Engineer: The target is a PilZ domain-containing protein from Subtercola, possibly just one domain of it: MLARRTSAPPSSLRPMPPPAPTSNPDAEPAYAVPLRVDRGAAPVYRIINVGHEPLDGLTFSLIGSGVMQTGSPRRLDVGGTLDVIIRGEDLARRSVLVVRWFRPSGDEYLWRVSF

The starting minibinder is: GEPELTPVFAVRGPNYVYVIFKDENGDFFDLLIPLEELKNFPEIVKEVAKKGRRKDIFDDDYALPAYRFLLQ

Computed backbone of the complex, before any changes:
């Protein structure tokens, strides 16, 4: 079991081990996040597909305080960008952003974004 | 008094449940709980509430498979 205070910035260089091999070989393993977040133009946060495949069905969940505006398109091609507007006080401490998407395989993934 | 954690987000993965909690100070915690440890969930939550941090931090450079929303 792993526990982490979500308001802390990411500092770990240790990759998460993939799920242990089991009798369930059709389970997709964890993989390196194919997204980068550019925070330089806050309150506009730019999400960039820096991976090797298109991502579909991008969904954003803002948990805690703050207000979010999201764009219409959910598909993000390789090298593409998507802007999300998030406003609020002390977002790093008072909010958590979860990003969800589908890989071309159809499997759904999530990523907890640190502000 | 013992700190209290309120679950505010949960999703089922392949062999775990991922949960985000909020404490009484407004700070968030996330836990990745293996399915075989769910029977110990109340004790796990109490331990995290007392210590704030129990084990190595999940590396947020990795995306997690998500099968089903449990709580939003």
């Amino acid at each position: 079991m792993l526990a982490r205070r979500t308001s802390a910035p990411p500092s770990s260089l240790r990759p998460m081990p993939p799920p242990a091999p089991t009798s369930n070989p059709d389970a997709e393993p964890a993989y390196a996040v194919p997204l980068r977040v550019d925070r330089g133009a806050a309150p506009v946060y730019r999400i960039i597909n820096v991976g090797h495949e298109p991502l579909d069905g991008l969904t954003f969940s803002l948990i805690g305080s703050g207000v979010m505006q999201t764009g219409s398109p959910r598909r993000l091609d390789v090298g593409g960008t998507l802007d999300v507007i998030i406003r609020g006080e002390d977002l790093a401490r008072r909010s958590v952003l979860v990003v969800r998407w589908f890989r071309p395989s159809g499997d759904e993934y999530l990523w907890r974004v640190s502000f | 008094g013992e700190p209290e954690l309120t679950p505010v987000f949960a999703v089922r993965g392949p062999n775990y449940v991922y949960v985000i909690f909020k404490d009484e100070n407004g700070d968030f915690f996330d836990l990745l709980i293996p399915l075989e440890e769910l029977k110990n969930f109340p004790e796990i939550v109490k331990e995290v509430a007392k210590k704030g941090r129990r084990k190595d931090i999940f590396d947020d450079d990795y995306a997690l498979p998500a099968y089903r929303f449990l709580l939003q």

Analyst: Every structure and effect described here rests on a computed prediction of the interface, not on measurement.

Engineer: Does the mutant with F28Y and D60S gain or lose affinity for the target?

Analyst: Neither; predicted affinity is about unchanged. On the binder's third strand, tyrosine keeps phenylalanine's contacts with target I63, G64, R94 and V96, missing only S95. At loop position 60, serine retains the backbone hydrogen bond to target W111 but drops the bond to S114. The starting design remains the incumbent, our best so far.

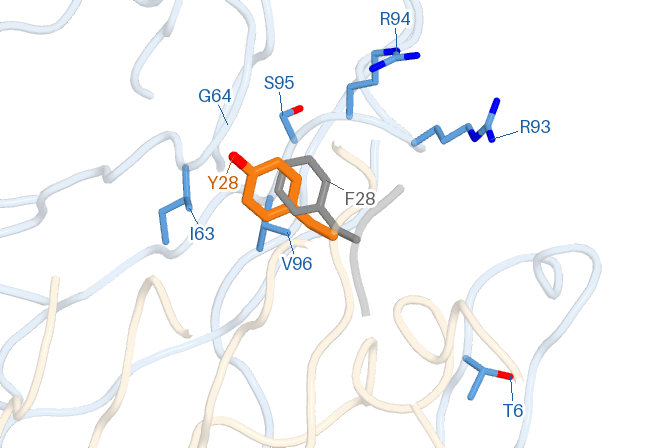
F28Y near target I63, G64 and R93 to V96, with the old side chain gray, the new one orange and target residues blue. These views use one predicted model apiece and draw its polar contacts as dashes; some don't hold up in repeat predictions, and the text doesn't count them.

Engineer: Suppose P65K is introduced. What happens to binding?

Analyst: It would probably weaken. The binder's loop proline rests against target P29, A30 and Y109, and with lysine the model finds no reliable placement for the binder. Proline may both stiffen the loop and offer a compact nonpolar surface, which a flexible, charged chain cannot do.

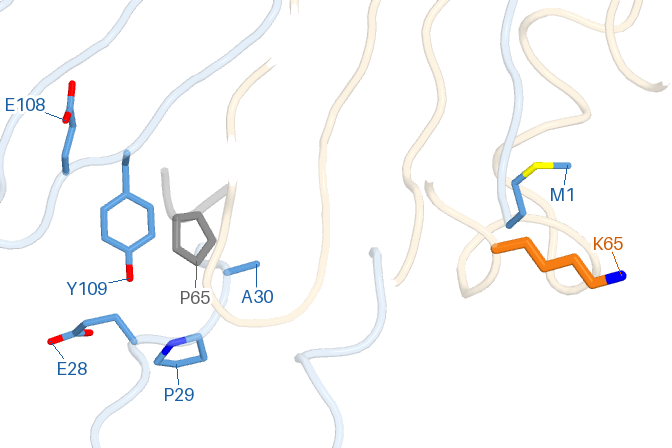
P65K overlaid on the earlier pose, near target P29, A30 and Y109.

Engineer: Is A63T expected to increase affinity?

Analyst: No, a decrease is expected. This loop alanine forms a backbone hydrogen bond with target Y31 and nestles among Y31, W101 and Y109. The threonine mutant's docking is uncertain, so I can only infer that a branched, polar side chain fits poorly between those aromatic rings.

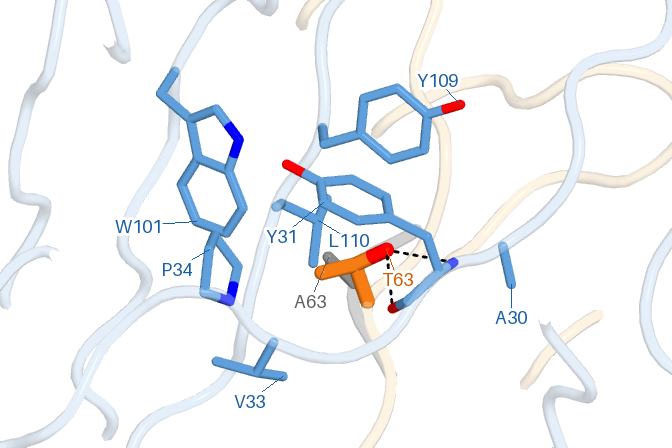
A63T among target Y31, V33, W101 and Y109.

Engineer: After F29L, does the binder attach better than before?

Analyst: No, it is predicted to attach about as before. Neither side chain at this third-strand position touches the target consistently. The binder repositions, separating its Y18 from target L110 and its L32 from target M16, at no evident cost. The incumbent stays.

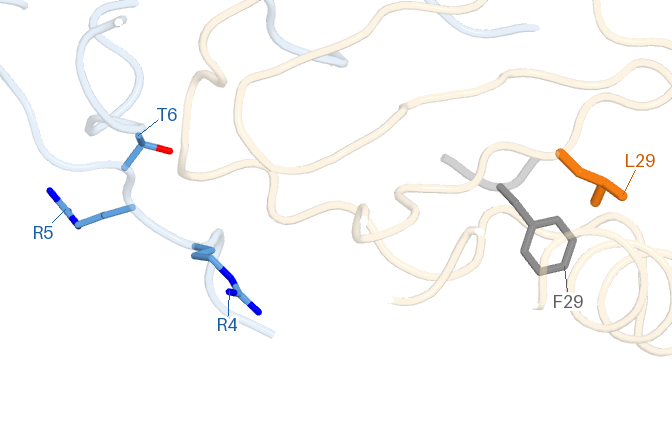
F29L with target R4, R5 and T6.

Engineer: If we swap in L32V, does the binder hold on any differently?

Analyst: Yes, its predicted hold weakens. Binder L32, also on the third strand, touches target M16, while valine leaves the complex without a dependable arrangement. F29L sheds the same contact harmlessly, so that loss alone is a poor explanation. Leucine may also support the binder's own fold.

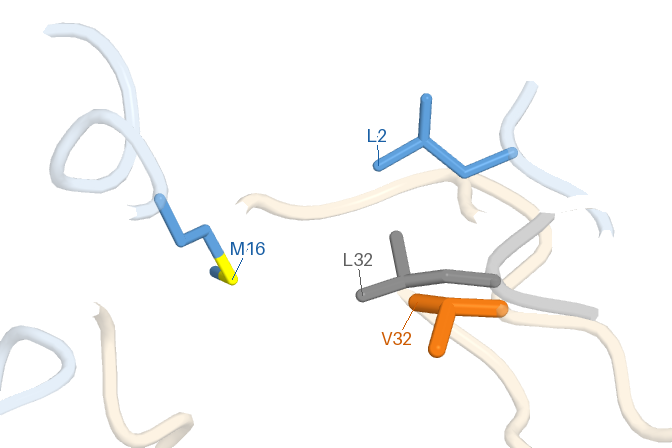
L32V overlaid on the earlier pose, near target L2 and M16.

Engineer: Should I worry about D27Q, or not?

Analyst: You should; binding is predicted to worsen. The binder's third-strand aspartate forms a salt bridge with target R93, and the mutant cannot be placed with confidence. Glutamine can hydrogen-bond but is neutral, which suggests that the negative charge matters beside this arginine.

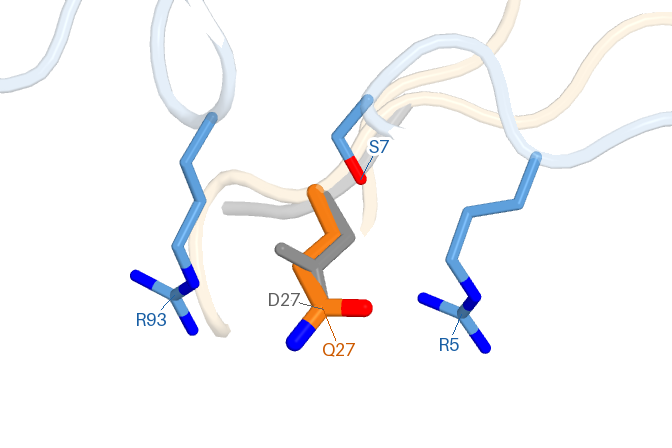
D27Q overlaid on the earlier pose, near target R5, S7 and R93.

Engineer: Does the A66V mutant gain or lose affinity?

Analyst: It gains predicted affinity and becomes the incumbent. Like alanine, valine in this loop makes a backbone hydrogen bond with target E108 and lies against E108 and L110. Its extra methyl groups plausibly cover that surface more fully. As the binder resettles, its F9 reaches target L110, its P14 meets target A27 and its D27 nestles against target R93, while its L32 leaves target M16.

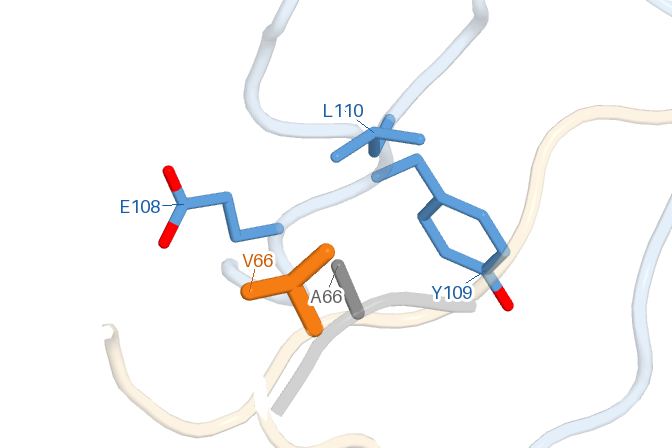
A66V beside target E108, Y109 and L110.

Engineer: Suppose D61E and F69D are added together. What happens?

Analyst: Binding would likely improve, and both are carried into the new incumbent. Loop residue 61 keeps its backbone hydrogen bond with target V33. On the binder's fourth strand, phenylalanine's contact with target R100 gives way to an aspartate salt bridge. Binder I20 also takes up contact with target I63 as binder V8 loses it. The charge pair is an attractive explanation, but neither mutation is tested alone.

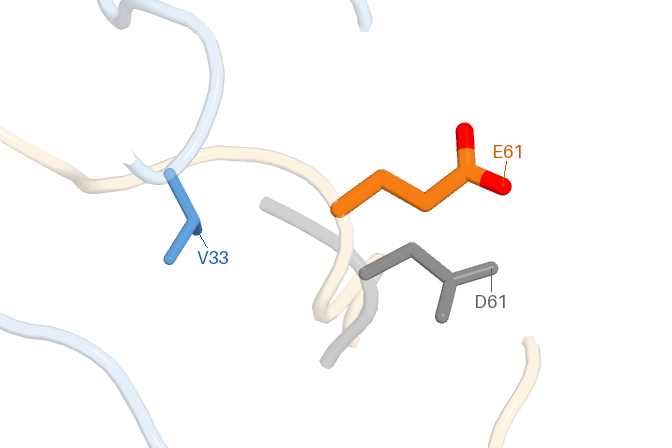
D61E beside target V33.

Engineer: Is D60N with V66H expected to increase affinity?

Analyst: No, a large decrease is expected, with no trustworthy binding arrangement. In the incumbent, binder D60 bonds to target W111 and S114, and binder V66 lies along target E108, Y109 and L110. Histidine may be too bulky or polar there. The earlier tolerance of D60S points toward V66H, but this pair cannot separate the two effects.

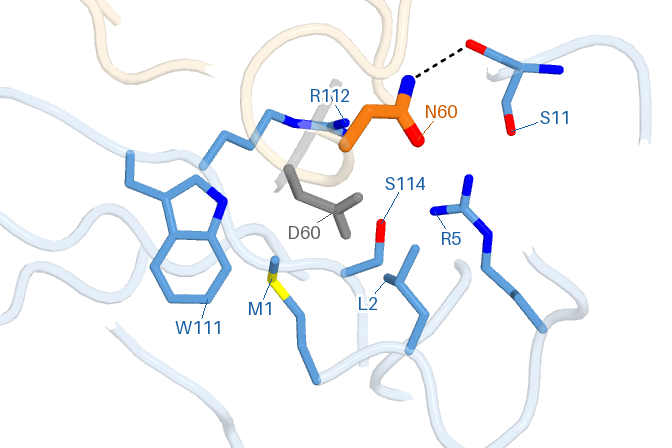
D60N near target W111, R112 and S114.

Engineer: After A63W, does the binder attach better?

Analyst: No, it is predicted to attach far less well. The incumbent's alanine is now surrounded by target Y31, V33, W101 and Y109, and the model cannot settle on a position for the mutant. Taken with threonine, tryptophan suggests there is little room beyond a methyl group.

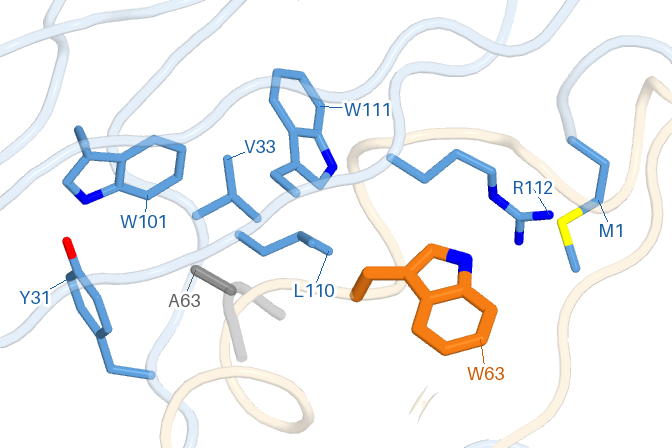
A63W overlaid on the earlier pose, near target Y31, V33 and W101.

Engineer: If we swap in V48A, is the hold any different?

Analyst: Not really; the prediction is much the same. Position 48 lies in the binder's helix and has no lasting target contact in either form. Elsewhere, binder K55 gains a hydrogen bond to the backbone of target A92, and binder D60 loses its bond to target S114. The incumbent keeps valine.

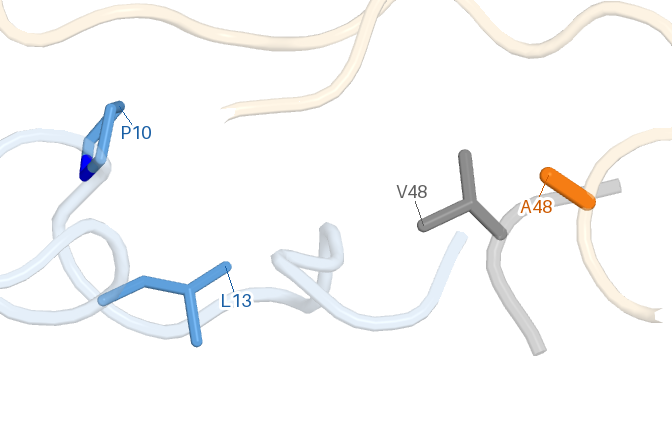
V48A with target P10 and L13.

Engineer: Should I worry about Y67H, or not?

Analyst: Yes, binding is predicted to worsen. On the binder's fourth strand, both tyrosine and histidine only graze target E28. The binder sits differently, but the contacts don't explain the decline.

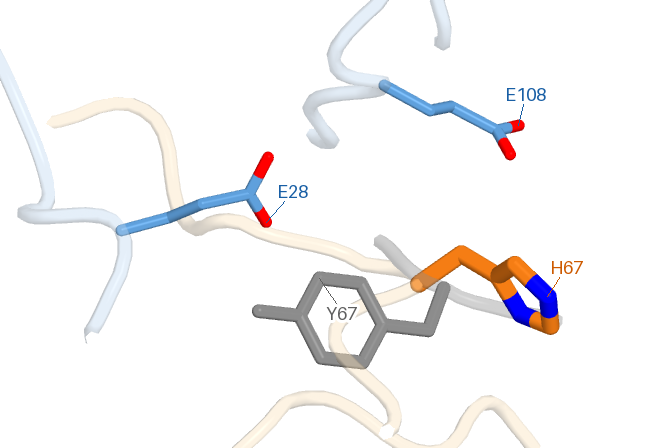
Y67H near target E28 and E108.

Engineer: Does the mutant with E47D and K55R gain or lose affinity?

Analyst: Neither, by prediction, so the incumbent stands. Helix position 47 makes no regular target contact with either acid. In a binder loop, K55 only brushes target M1 and R4, whereas arginine lies against target R112. That brings two positive charges together, which may offset any benefit from the added contact.

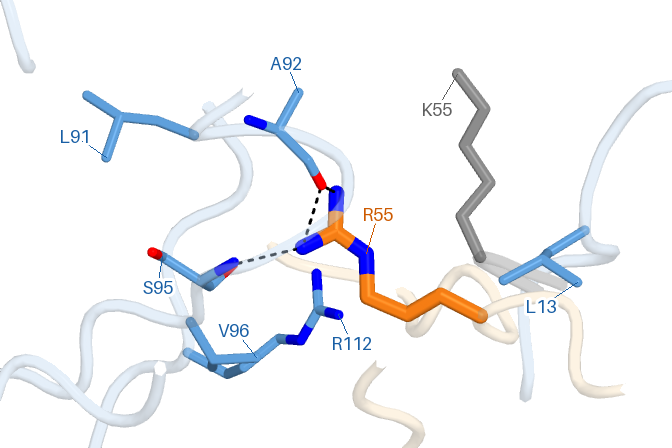
K55R near target R112, with the old binder overlaid on the new pose.

Engineer: Suppose L32A is introduced. What happens to binding?

Analyst: It would probably weaken greatly, and the mutant's placement is unreliable. In this incumbent, binder L32 merely skims target L13, so direct contact hardly explains the size of the loss. Both valine and alanine fare worse than leucine, consistent with a role in shaping the binder itself.

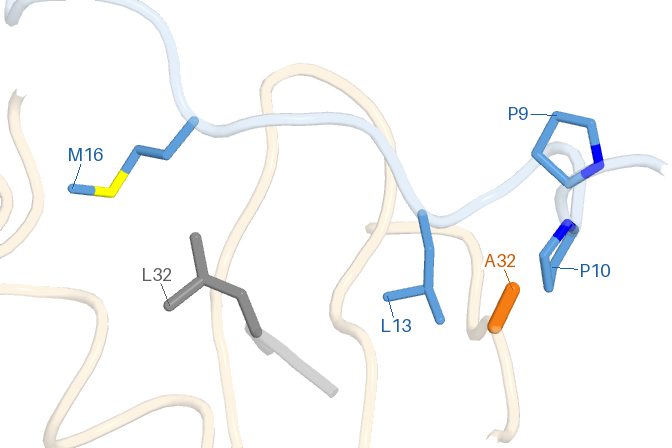
L32A overlaid on the earlier pose, near target L13 and M16.

Engineer: Is D56N expected to increase affinity?

Analyst: No, little change is expected. The loop aspartate has only a glancing contact with target P9. Asparagine leans against target R112 instead, while binder V66 loses touch with target Y109. The exchange brings no clear advantage and is not kept.

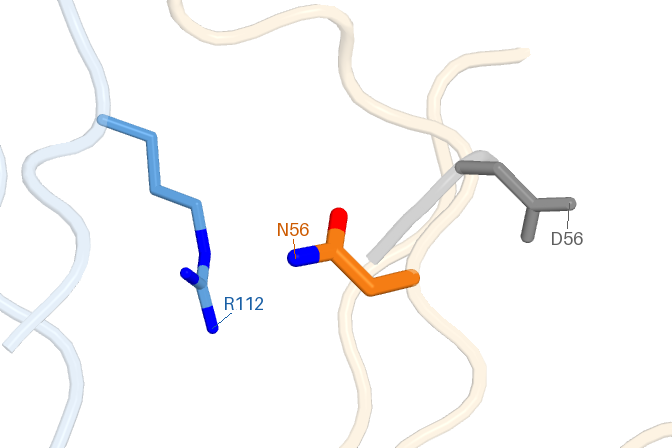
D56N beside target R112, with the old binder overlaid on the new pose.

Engineer: After F28L, does the binder attach better?

Analyst: Yes, it is predicted to attach better, making this the incumbent. By this stage, binder F28 touches only target I63 and G64. Leucine keeps both, reaches R94, S95 and V96, and forms a backbone hydrogen bond with R93. Binder N25 also gains a backbone hydrogen bond to target R94, though binder V66 parts from target Y109. Tyrosine brought no gain in the earlier pair, so a smaller, nonaromatic side chain may let this strand sit closer.

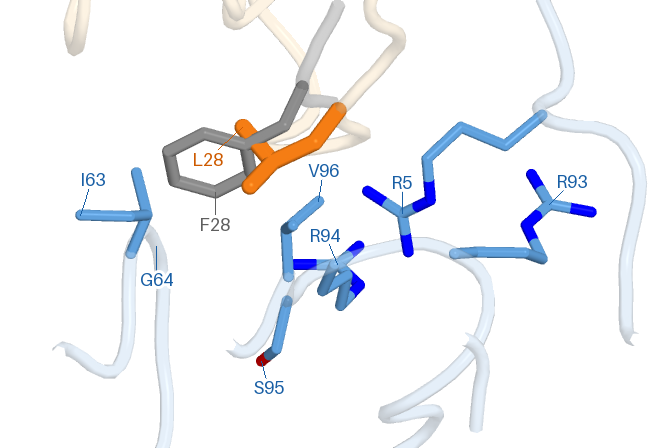
F28L among target I63, G64 and R93 to V96.

Engineer: If we swap P65K into this incumbent, is the hold any different?

Analyst: Yes, it is predicted to be far weaker. Binder P65 now touches target E28 as well as P29, A30 and Y109, and lysine again yields no convincing arrangement. The nearby glutamate doesn't rescue a positive charge, which supports the inference that proline's shape and rigidity matter.

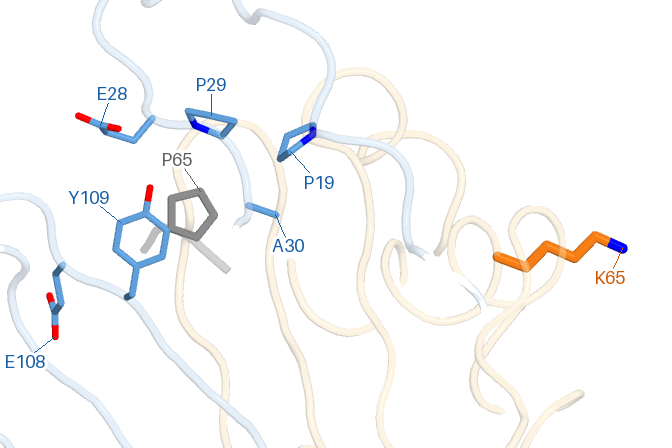
P65K overlaid on the earlier pose, near target E28, P29, A30 and Y109.

Engineer: Should I worry about N25E, or not?

Analyst: No, it seems to leave predicted binding alone. This binder loop position keeps its backbone hydrogen bond to target R94 with either residue, which may explain why the side chain matters little. The incumbent retains asparagine.

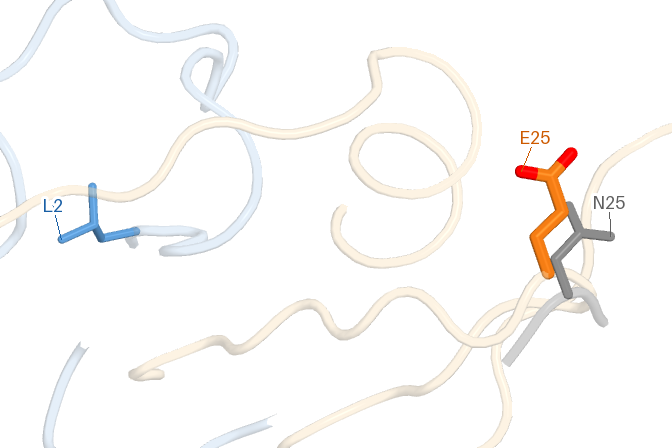
N25E with target L2.

Engineer: Does the Y62S mutant gain or lose affinity?

Analyst: Neither; predicted affinity holds about level. The loop tyrosine lies against target P15, A30 and Y31, while serine only grazes Y31, V33, L110 and W111 as the binder readjusts. The ring appears dispensable, although replacing it earns no place in the incumbent.

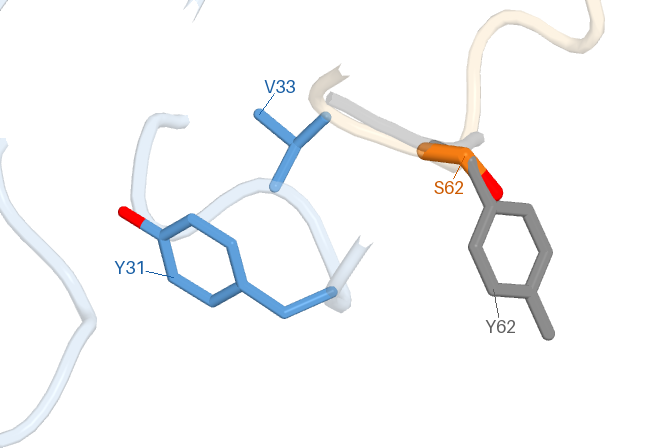
Y62S near target Y31 and V33, with the old binder overlaid on the new pose.

Engineer: Which design is best overall?

Analyst: The one carrying F28L, D61E, A66V and F69D. It is predicted to bind far better than the start, with a confidently modelled interface. Its sequence is: GEPELTPVFAVRGPNYVYVIFKDENGDLFDLLIPLEELKNFPEIVKEVAKKGRRKDIFDDEYALPVYRDLLQ

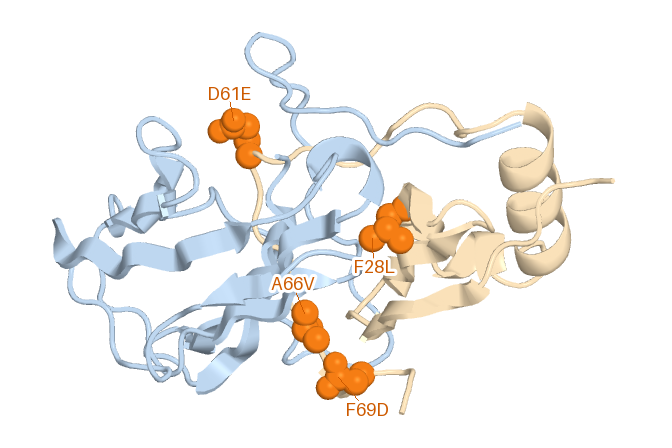
The final complex, with the target pale blue, the binder pale orange and side chains that differ from the start as orange spheres.

Engineer: What does this target want from a binder?

Analyst: The predictions favor a loop, binder residues 60 to 66, that makes backbone hydrogen bonds with target Y31, V33, E108, L110 and W111. Within it, they favor tiny alanine at 63 among the target's aromatic rings, proline at 65 against target P29, A30 and Y109, and compact, nonpolar valine at 66 beside target L110.

They also favor nonpolar cover for target I63 and V96, with leucine preferred to phenylalanine at binder position 28, and binder F9 spanning target I63, V98 and L110. Acidic residues suit the target's arginines: binder D27 pairs with R93 and R94, D30 with R112, and D69 with R100. F9 and D30 are never varied, and D69's benefit is seen only alongside E61.

Binder positions 25, 29, 48 and 62 tolerate the replacements tried. The predictions argue against enlarging A63, putting lysine at 65, neutralizing D27 or combining D60N with V66H. They also argue against shrinking L32 or replacing Y67 with histidine, even though those residues have little contact with the target.